A binder at this site on D,D-heptose 1,7-bisphosphate phosphatase, from the Parcubacteria group, faced a mixed surface. Leucine, isoleucine and phenylalanine lay among acidic and basic side chains, so covering the nonpolar patches also meant accommodating nearby charges. No binding was measured, and every structure and outcome here was computed.

Target sequence: MQKYAFLDRDGTFLWEPERPEGVDPRETFPLQSMDEFKFMDGAIEGIRALADKEYKLVMVTNQRFLGTPKHPKEMFDKVMAKIDEELEKYGIGFEFKMVCPHGPDEGCDCRKPKIGGLKDFLRTHEVDFAHSLMFGDKATDGEFAKNLDVRFVKIETNQKFELPSDI

Starting minibinder, 66 residues: QNLDLFFRLGQPSAKLFRFAKNGNPDDFTPEEREEMRQIIRDELRDDKNLSPETRAAFERILAQLQ

This is the structural model for those sequences.
């Protein structure tokens, strides 16, 4: 069985833009420019340490309304490519990415805290659930970790990314 | 078989996945079995359009998790 680190993206290892005053909190607000691209403090070091401890990486991210004018696919692809490019410098990559493009009311099975986006991954991989981790900044990430039966490691939104001392 | 039914759940769980894959119900605590049963009962309650065959299959899983 293989240990996995399941990683939320926004607010966890990647800086999440602050929503401007007056923007509906239910609307998407992705990076507006690649000039805003920033790994959180400690994220690269923490991800490298996870790889050194023999965790493989899975990204799990809700990207509401991806592919619409408010959440353009082009910018999303640039962000994802930059993440992969930076980690590749250390020989590290995500083995799988669970990306939910749906809004909260669309009734999909792939939006966290649901684990349906991992169905194909779970079918094809032998996961060591007892020694795997979920890193996230939101309550829905904690509920996702419960549904996935893995230990939740809370990261405060846009704060330092840190590993638990006991892994 | 049971794995196919797992992938039809609206809110699946990893414990239920492990059971559905090749699990023995005795590998789980009574509390864990109750959690798994509750997921299935919620699915049966919430999806009024399940076929009779699918409902019967979920009822069989509930019995396995006693």
């Amino acid at each position: 069985m293989q240990k996995y680190a399941f990683l939320d993206r926004d607010g966890t290892f990647l800086w999440e833009p602050e929503r401007p005053e007056g923007v509906d909190p239910r609307e998407t607000f992705p990076l507006q420019s690649m000039d805003e691209f920033k790994f959180m403090d400690g994220a690269i070091e923490g991800i490298r340490a996870l790889a050194d401890k023999e965790y493989k990486l899975v990204m799990v991210t809700n990207q509401r309304f991806l592919g619409t004018p408010k959440h353009p696919k082009e910018m999303f692809d640039k962000v994802m490519a930059k993440i992969d490019e930076e980690l590749e410098k250390y020989g590290i990559g995500f083995e799988f990415k669970m990306v939910c493009p749906h809004g909260p009311d669309e009734g999909c099975d792939c939006r966290k805290p649901k684990i349906g986006g991992l169905k194909d991954f779970l079918r094809t991989h032998e996961v060591d659930f007892a020694h795997s981790l979920m890193f996230g900044d939101k309550a829905t990430d904690g509920e996702f970790a419960k549904n996935l039966d893995v230990r939740f490691v809370k990261i405060e939104t846009n704060q330092k990314f840190e590993l638990p001392s006991d892994i | 078989q049971n794995l196919d039914l797992f992938f039809r759940l609206g809110q699946p769980s990893a414990k239920l996945f492990r059971f559905a894959k090749n699990g023995n119900p005795d590998d789980f605590t009574p509390e864990e079995r109750e959690e798994m049963r509750q997921i299935i009962r919620d699915e049966l309650r919430d999806d009024k359009n399940l076929s009779p065959e699918t409902r019967a299959a979920f009822e069989r899983i509930l019995a396995q998790l006693q």

In the starting model, the binder's Phe7, in helix 1, lay against the target's Lys119 and Arg123. A loop led into helix 2, where Ala14, Lys15, Phe17, Arg18 and Lys21 met the target. Each mutant was made from, and compared with, the best design so far, called the parent. All replacements were in the binder.

## Mutant 1

F7P, P12L, A14R and K15F together were predicted to diminish binding. The mutant had no reliable placement on the target, so its new contacts were unknown. Proline removed the ring that had rested against the target's Lys119 and Arg123, arginine added bulk beside its Phe129 and Leu148, and phenylalanine could not keep the salt bridge to its Asp149. The binder's Pro12, in the loop, had only grazed the surface. The starting design remained the parent.

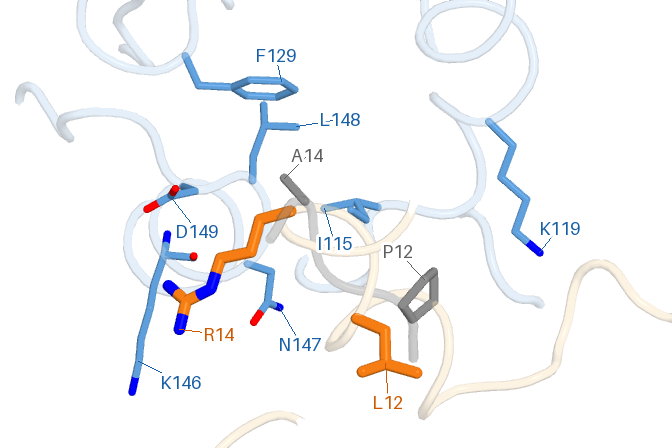
A14R and P12L overlaid on the parent's pose, with old side chains gray, new ones orange and target residues, including Lys119, Phe129 and Leu148, blue. Each close-up shows one of several predicted models, with close polar atoms joined by dashes; a bond that most other predictions lack is treated as absent in the text.

## Mutant 2

With R8G, L9Q and Q11F, predicted binding diminished, and the parent was kept. The binder's Arg8 had made no lasting contact, while loop residues Leu9 and Gln11 had only brushed the target's Lys119 and Lys114, respectively. These faint contacts did not explain why a dependable bound model was lost, though glycine may have loosened helix 1.

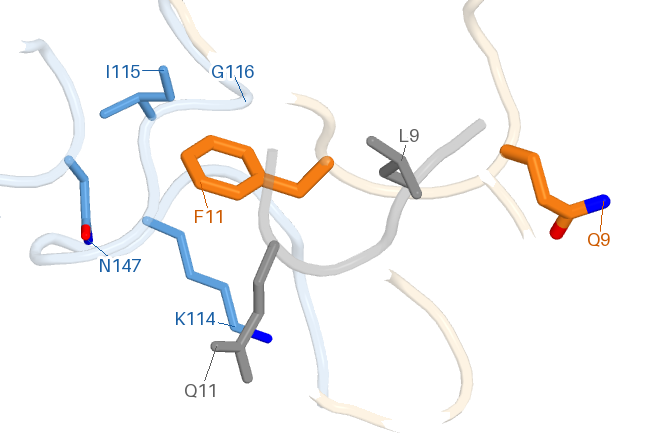
Q11F and L9Q with the target's Lys114, Ile115, Gly116 and Asn147.

## Mutant 3

F7Y, R8K, G10K and N22A were predicted to boost binding, and this mutant became the parent. The binder's Tyr7 kept the old ring contacts and main-chain hydrogen bond, and added a hydrogen bond to the backbone of the target's Lys119. The binder's Phe6 also settled against Lys119, and its Phe17 reached the target's Arg123. Lys10, like the glycine before it, just skimmed the target's Asp109 and Lys114, while positions 8 and 22 still had no steady partner. Tyrosine's hydroxyl was a plausible source of the gain, but it was not tested alone.

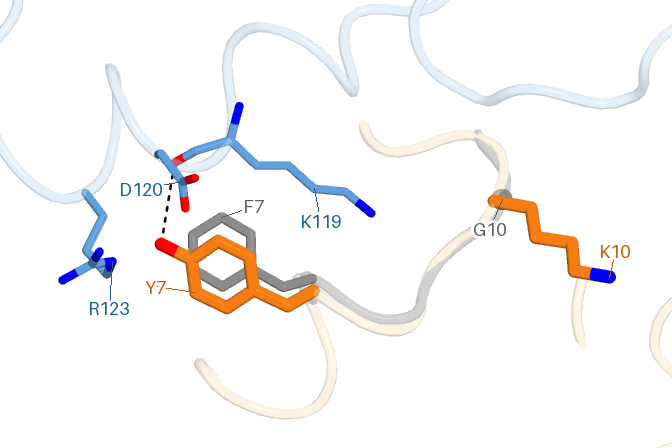
F7Y and G10K with the target's Lys119, Asp120 and Arg123.

## Mutant 4

The combination of F6Y, K10N and K15R was predicted to diminish binding sharply and was dropped. The binder's Phe6 had lain along the target's Lys119, Lys10 had been peripheral, and Lys15 had paired with the target's Asp149. Although tyrosine retained a ring and arginine a positive charge, no trustworthy complex emerged. Conservative chemistry was not enough in this combination.

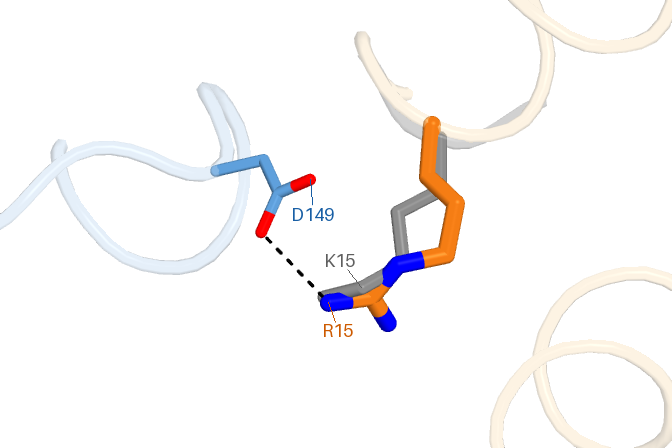
K15R beside the target's Asp149.

## Mutant 5

L9I, K15R, F17M and R18S greatly diminished predicted binding, leaving the parent in place. The binder's Leu9 had made a main-chain hydrogen bond to the target's Lys119, and its Phe17 had covered Leu122 and Arg123. Its Arg18 had lain against the target's Phe129 and, like Lys15, paired with Asp149. The mutant's position was uncertain, but serine lacked arginine's reach and charge, and flexible methionine may have filled the ring's space poorly.

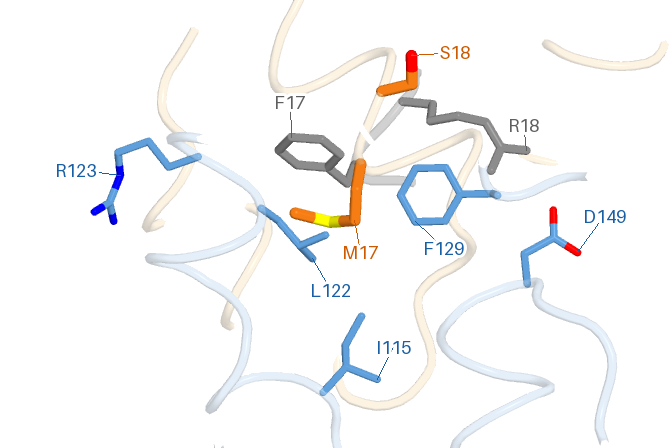
F17M and R18S with the target's Leu122, Arg123, Phe129 and Asp149.

## Mutant 6

K15E alone was predicted to diminish binding severely and was not kept. In the parent, Lys15 had rested against the target's Asp149 and formed a salt bridge with it. With glutamate there, no convincing bound arrangement remained. The likely reason was that the replacement both removed an attraction and set two carboxylates side by side.

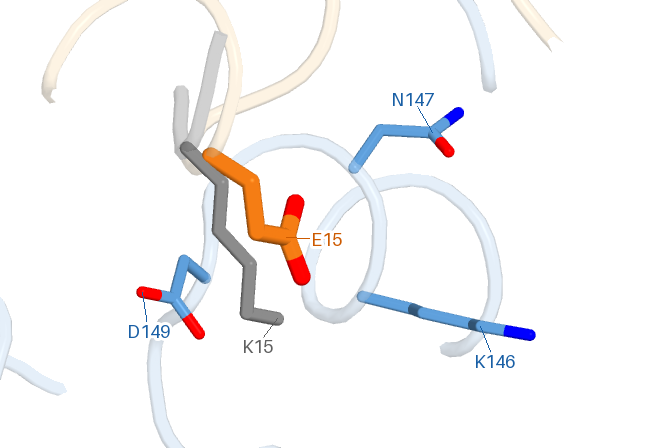
K15E overlaid on the parent's pose, near the target's Lys146, Asn147 and Asp149.

## Mutant 7

For F6M, Q11N and R18F, the prediction was greatly diminished binding, so the parent stood. The mutant could not be placed reliably. Phenylalanine at 18 might in principle have suited the target's Phe129, but it could not supply arginine's salt bridge to Asp149. Methionine also removed the ring beside the target's Lys119, and asparagine shortened a loop side chain that had hardly reached its Lys114.

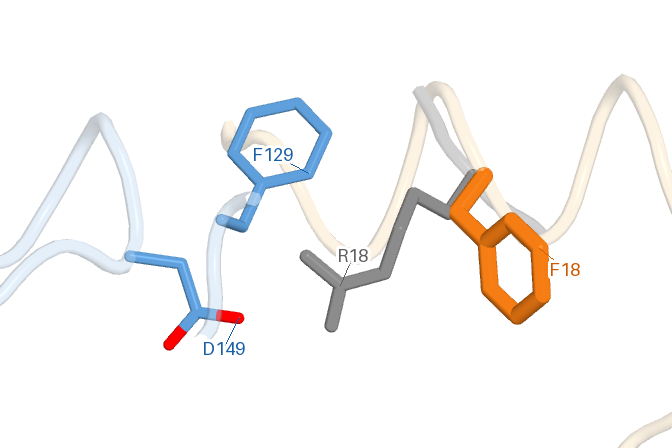
R18F overlaid on the parent's pose, with the target's Phe129 and Asp149.

## Mutant 8

F6D, Y7F and K21E were predicted to diminish binding strongly and were discarded. The mutant found no settled position. The binder's Lys21 had formed a salt bridge with the target's Glu126, which glutamate would be expected to repel. In helix 1, aspartate gave up the ring contact with the target's Lys119, and phenylalanine removed the hydroxyl at 7. Any of these could have contributed.

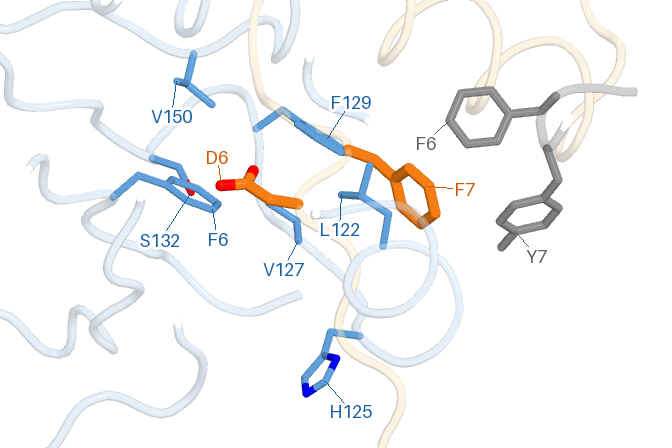
Y7F and F6D overlaid on the parent's pose, with target residues including Leu122, His125, Val127 and Phe129.

## Mutant 9

Predicted binding diminished steeply with F6Y, K10R, A14R and E35R, and the parent was unchanged. The binder's Ala14 had sat against the target's Phe129 and Leu148, with a backbone-to-backbone hydrogen bond to Asn147. Arginine may have been too large for so close an approach, though no dependable model showed this. The binder's Phe6 had also been at the interface, whereas Lys10 was marginal and Glu35, in helix 3, had no regular partner.

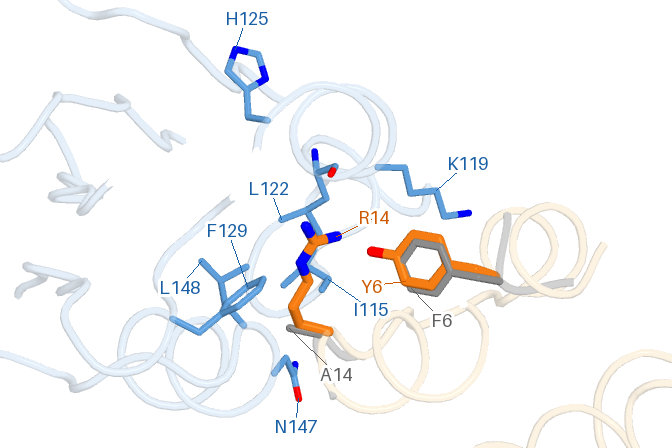
A14R and F6Y overlaid on the parent's pose, with the target's Lys119, Phe129, Asn147 and Leu148.

## Mutant 10

F6H, Y7F, A14S and K21R were predicted to diminish binding by a wide margin and were not carried forward. Each was a modest change at a contact, yet the bound geometry became uncertain. Histidine and phenylalanine altered the rings beside the target's Lys119, serine brought a polar group toward its Phe129 and Leu148, and arginine reshaped the charge facing its Glu126. Their effects could not be separated.

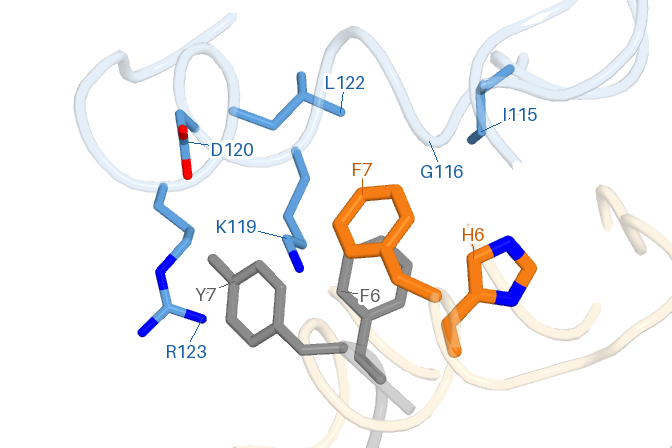
Y7F and F6H with the target's Lys119, Asp120, Leu122 and Arg123.

## Mutant 11

L9I, S13D, A14R and F17P brought a large drop in predicted binding, and the parent was retained. No credible complex was obtained. Proline removed the ring that had met the target's Leu122 and Arg123 and probably distorted helix 2, while arginine again enlarged position 14. In the binder's loop, Leu9 had bonded to the target's Lys119 through its backbone, and Ser13 had lightly touched Ile115 and Asn147.

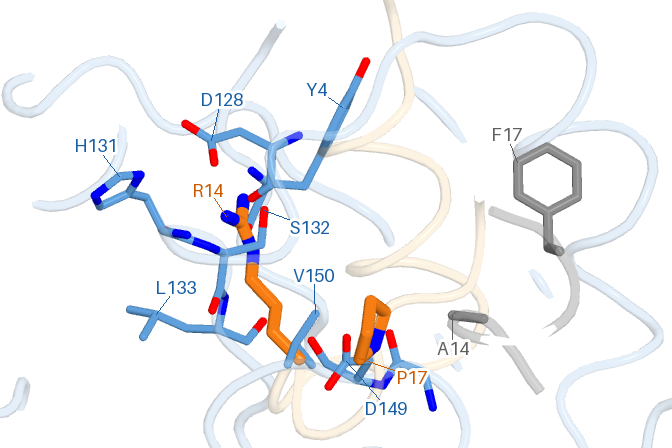
A14R and F17P overlaid on the parent's pose, with target residues including Asp128, Leu148, Asp149 and Val150.

## Mutant 12

Y7F, S13F, A14W and F17E were predicted to diminish binding heavily and were set aside. The mutant's placement was unresolved. Large rings at 13 and 14 may have crowded the approach to the target's Asn147. Glutamate at 17 offered an opposite charge to the target's Arg123, but was a poor chemical match for its Leu122, which phenylalanine had covered. The hydroxyl at 7 was also gone.

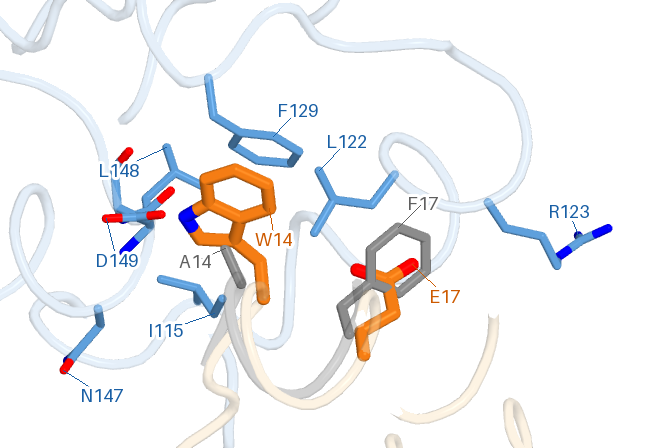
A14W and F17E overlaid on the parent's pose, with the target's Leu122, Arg123, Phe129 and Leu148.

## Mutant 13

With Y7F, Q11R, S13A and A14L, binding was predicted to be much diminished, and the parent stayed. There was no firm model of the new contacts. The binder's Gln11 and Ser13 had been at the fringe of the interface, so the lost hydroxyl near the target's Lys119 and the added bulk near its Phe129 and Leu148 were the more obvious suspects.

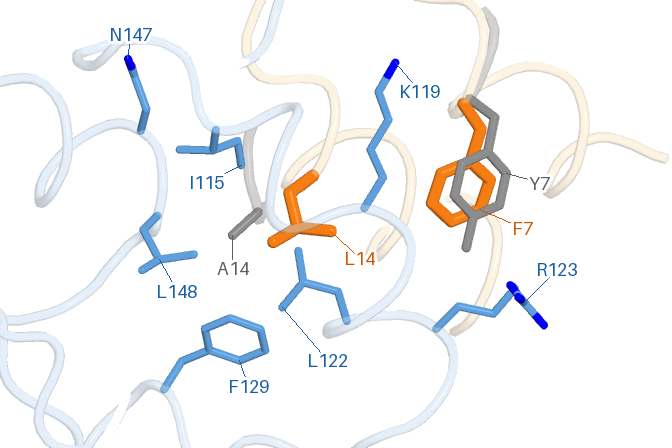
Y7F and A14L overlaid on the parent's pose, with the target's Lys119, Arg123, Phe129 and Leu148.

## Mutant 14

A14L by itself was predicted to diminish binding drastically and was rejected. Leucine was as nonpolar as the target's Phe129 and Leu148, yet it cost the binder its well-defined placement. The inference was that alanine's methyl group already filled the available room, and that a larger side chain held the backbone away from the target's Asn147.

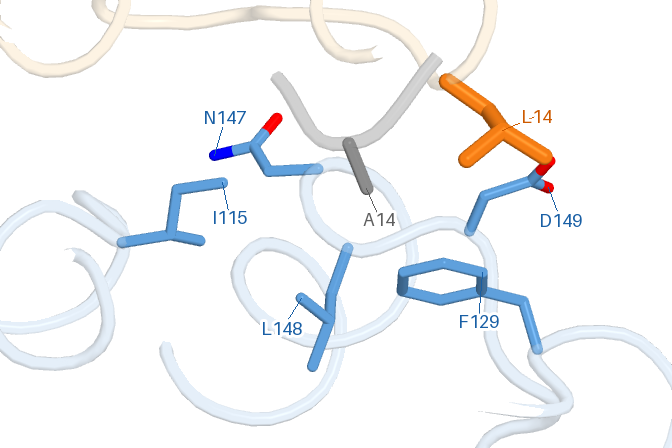
A14L with the target's Ile115, Phe129, Asn147 and Leu148.

## Mutant 15

K10R, A14P, K15A and R18K greatly diminished predicted binding, so the parent carried on. The mutant lacked a reliable bound position. Proline left the backbone at 14 without an amide hydrogen, possibly disturbing the bond to the target's Asn147. Alanine removed a charge facing the target's Asp149, and lysine at 18 kept its charge but lost the flat guanidinium group near Phe129. Position 10 had made only glancing contact.

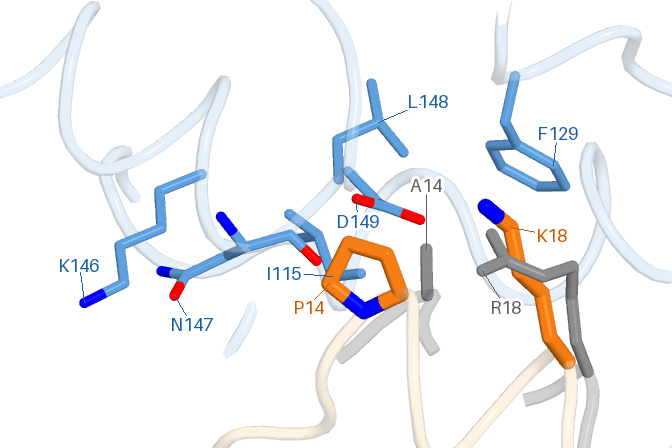
A14P and R18K overlaid on the parent's pose, with the target's Phe129, Asn147, Leu148 and Asp149.

## Mutant 16

Q11A on its own was predicted to boost binding, and it gave the new parent. The binder's Gln11 had scarcely reached the target's Lys114, and alanine made no lasting contact. The binder's Tyr7 also lost its hydrogen bond to the backbone of the target's Lys119, and Pro12 lost its contact with Ile115. The contacts therefore did not explain the gain, though a smaller side chain may have suited the loop's shape.

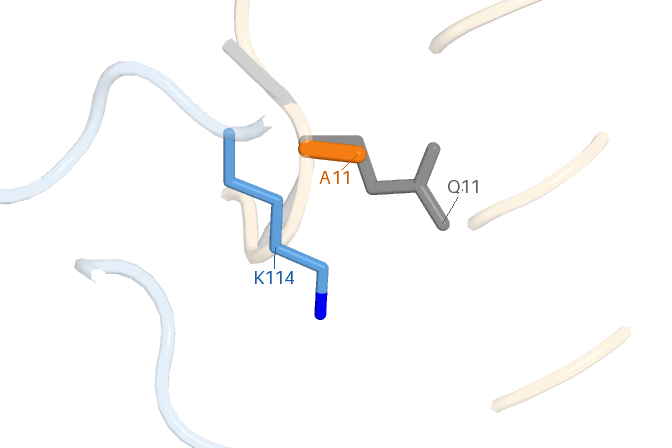
Q11A beside the target's Lys114.

## Mutant 17

A20L, P25A and D26S were predicted to boost binding substantially, and all were kept. None of these positions had a steady contact with the target before or after, so the effect was presumably indirect. Leucine in helix 2 may have improved the binder's own packing, or the replacements in the following loop may have helped the helix sit well. No single replacement could be credited.

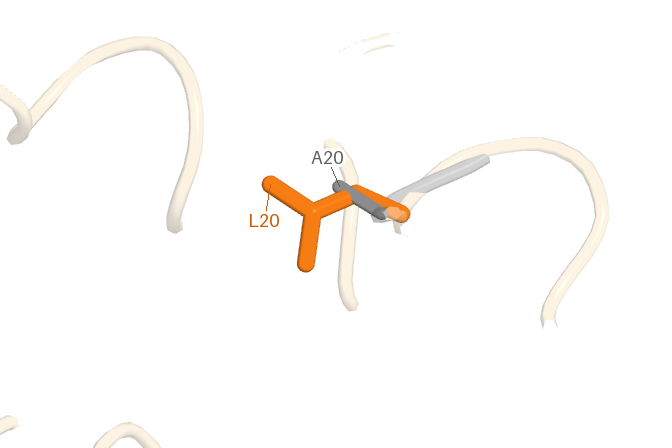
A20L, with no target residue near enough to be drawn.

## The final design

Mutant 17 was the best design overall, with a confidently modelled interface and far stronger predicted binding than the start. It carried F7Y, R8K, G10K, Q11A, A20L, N22A, P25A and D26S.

Final sequence: QNLDLFYKLKAPSAKLFRFLKAGNASDFTPEEREEMRQIIRDELRDDKNLSPETRAAFERILAQLQ

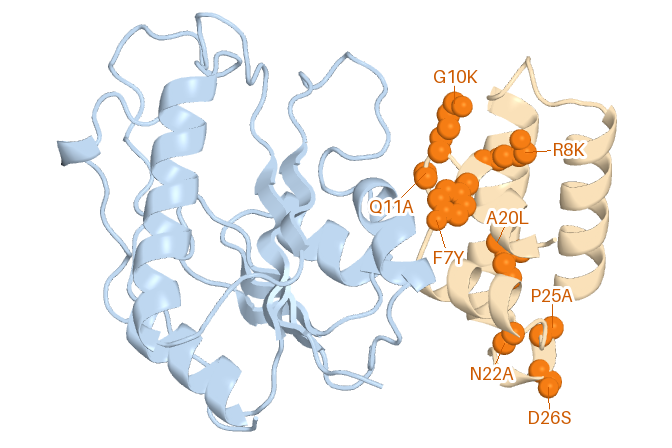
The final complex, with the target pale blue, the binder pale orange and side chains that differ from the start as orange spheres.

## What the predictions favored

At the target's Lys119, the predictions favored aromatic rings at binder positions 6 and 7, which could lie along the nonpolar stem of the lysine. In the final model, Tyr7 also contacted the target's Asp120 and Arg123 and hydrogen-bonded to Asp120. The backbones of Tyr7 and Leu9 bonded to Lys119, and Pro12 rested against it.

Along helix 2, they favored a very small nonpolar residue, Ala14, against the target's Phe129 and Leu148, with the backbone close enough to bond to Asn147. The binder's Phe17 supplied a broad nonpolar face for the target's Leu122 and Arg123. Positive side chains met the target's acids: Lys15 and Arg18 at Asp149, with Arg18 also against Phe129, and Lys21 at Glu126.

The clearest things to avoid were added bulk at 14 and a negative charge at 15, each seen in a single replacement. Mutants that altered positions 6, 17, 18 or 21 also fared poorly, but always carried other changes. The predictions favored keeping the helix 2 contacts intact, with tyrosine at 7 and alanine at 11, and seeking further gains in the supporting helix and loop just outside the interface.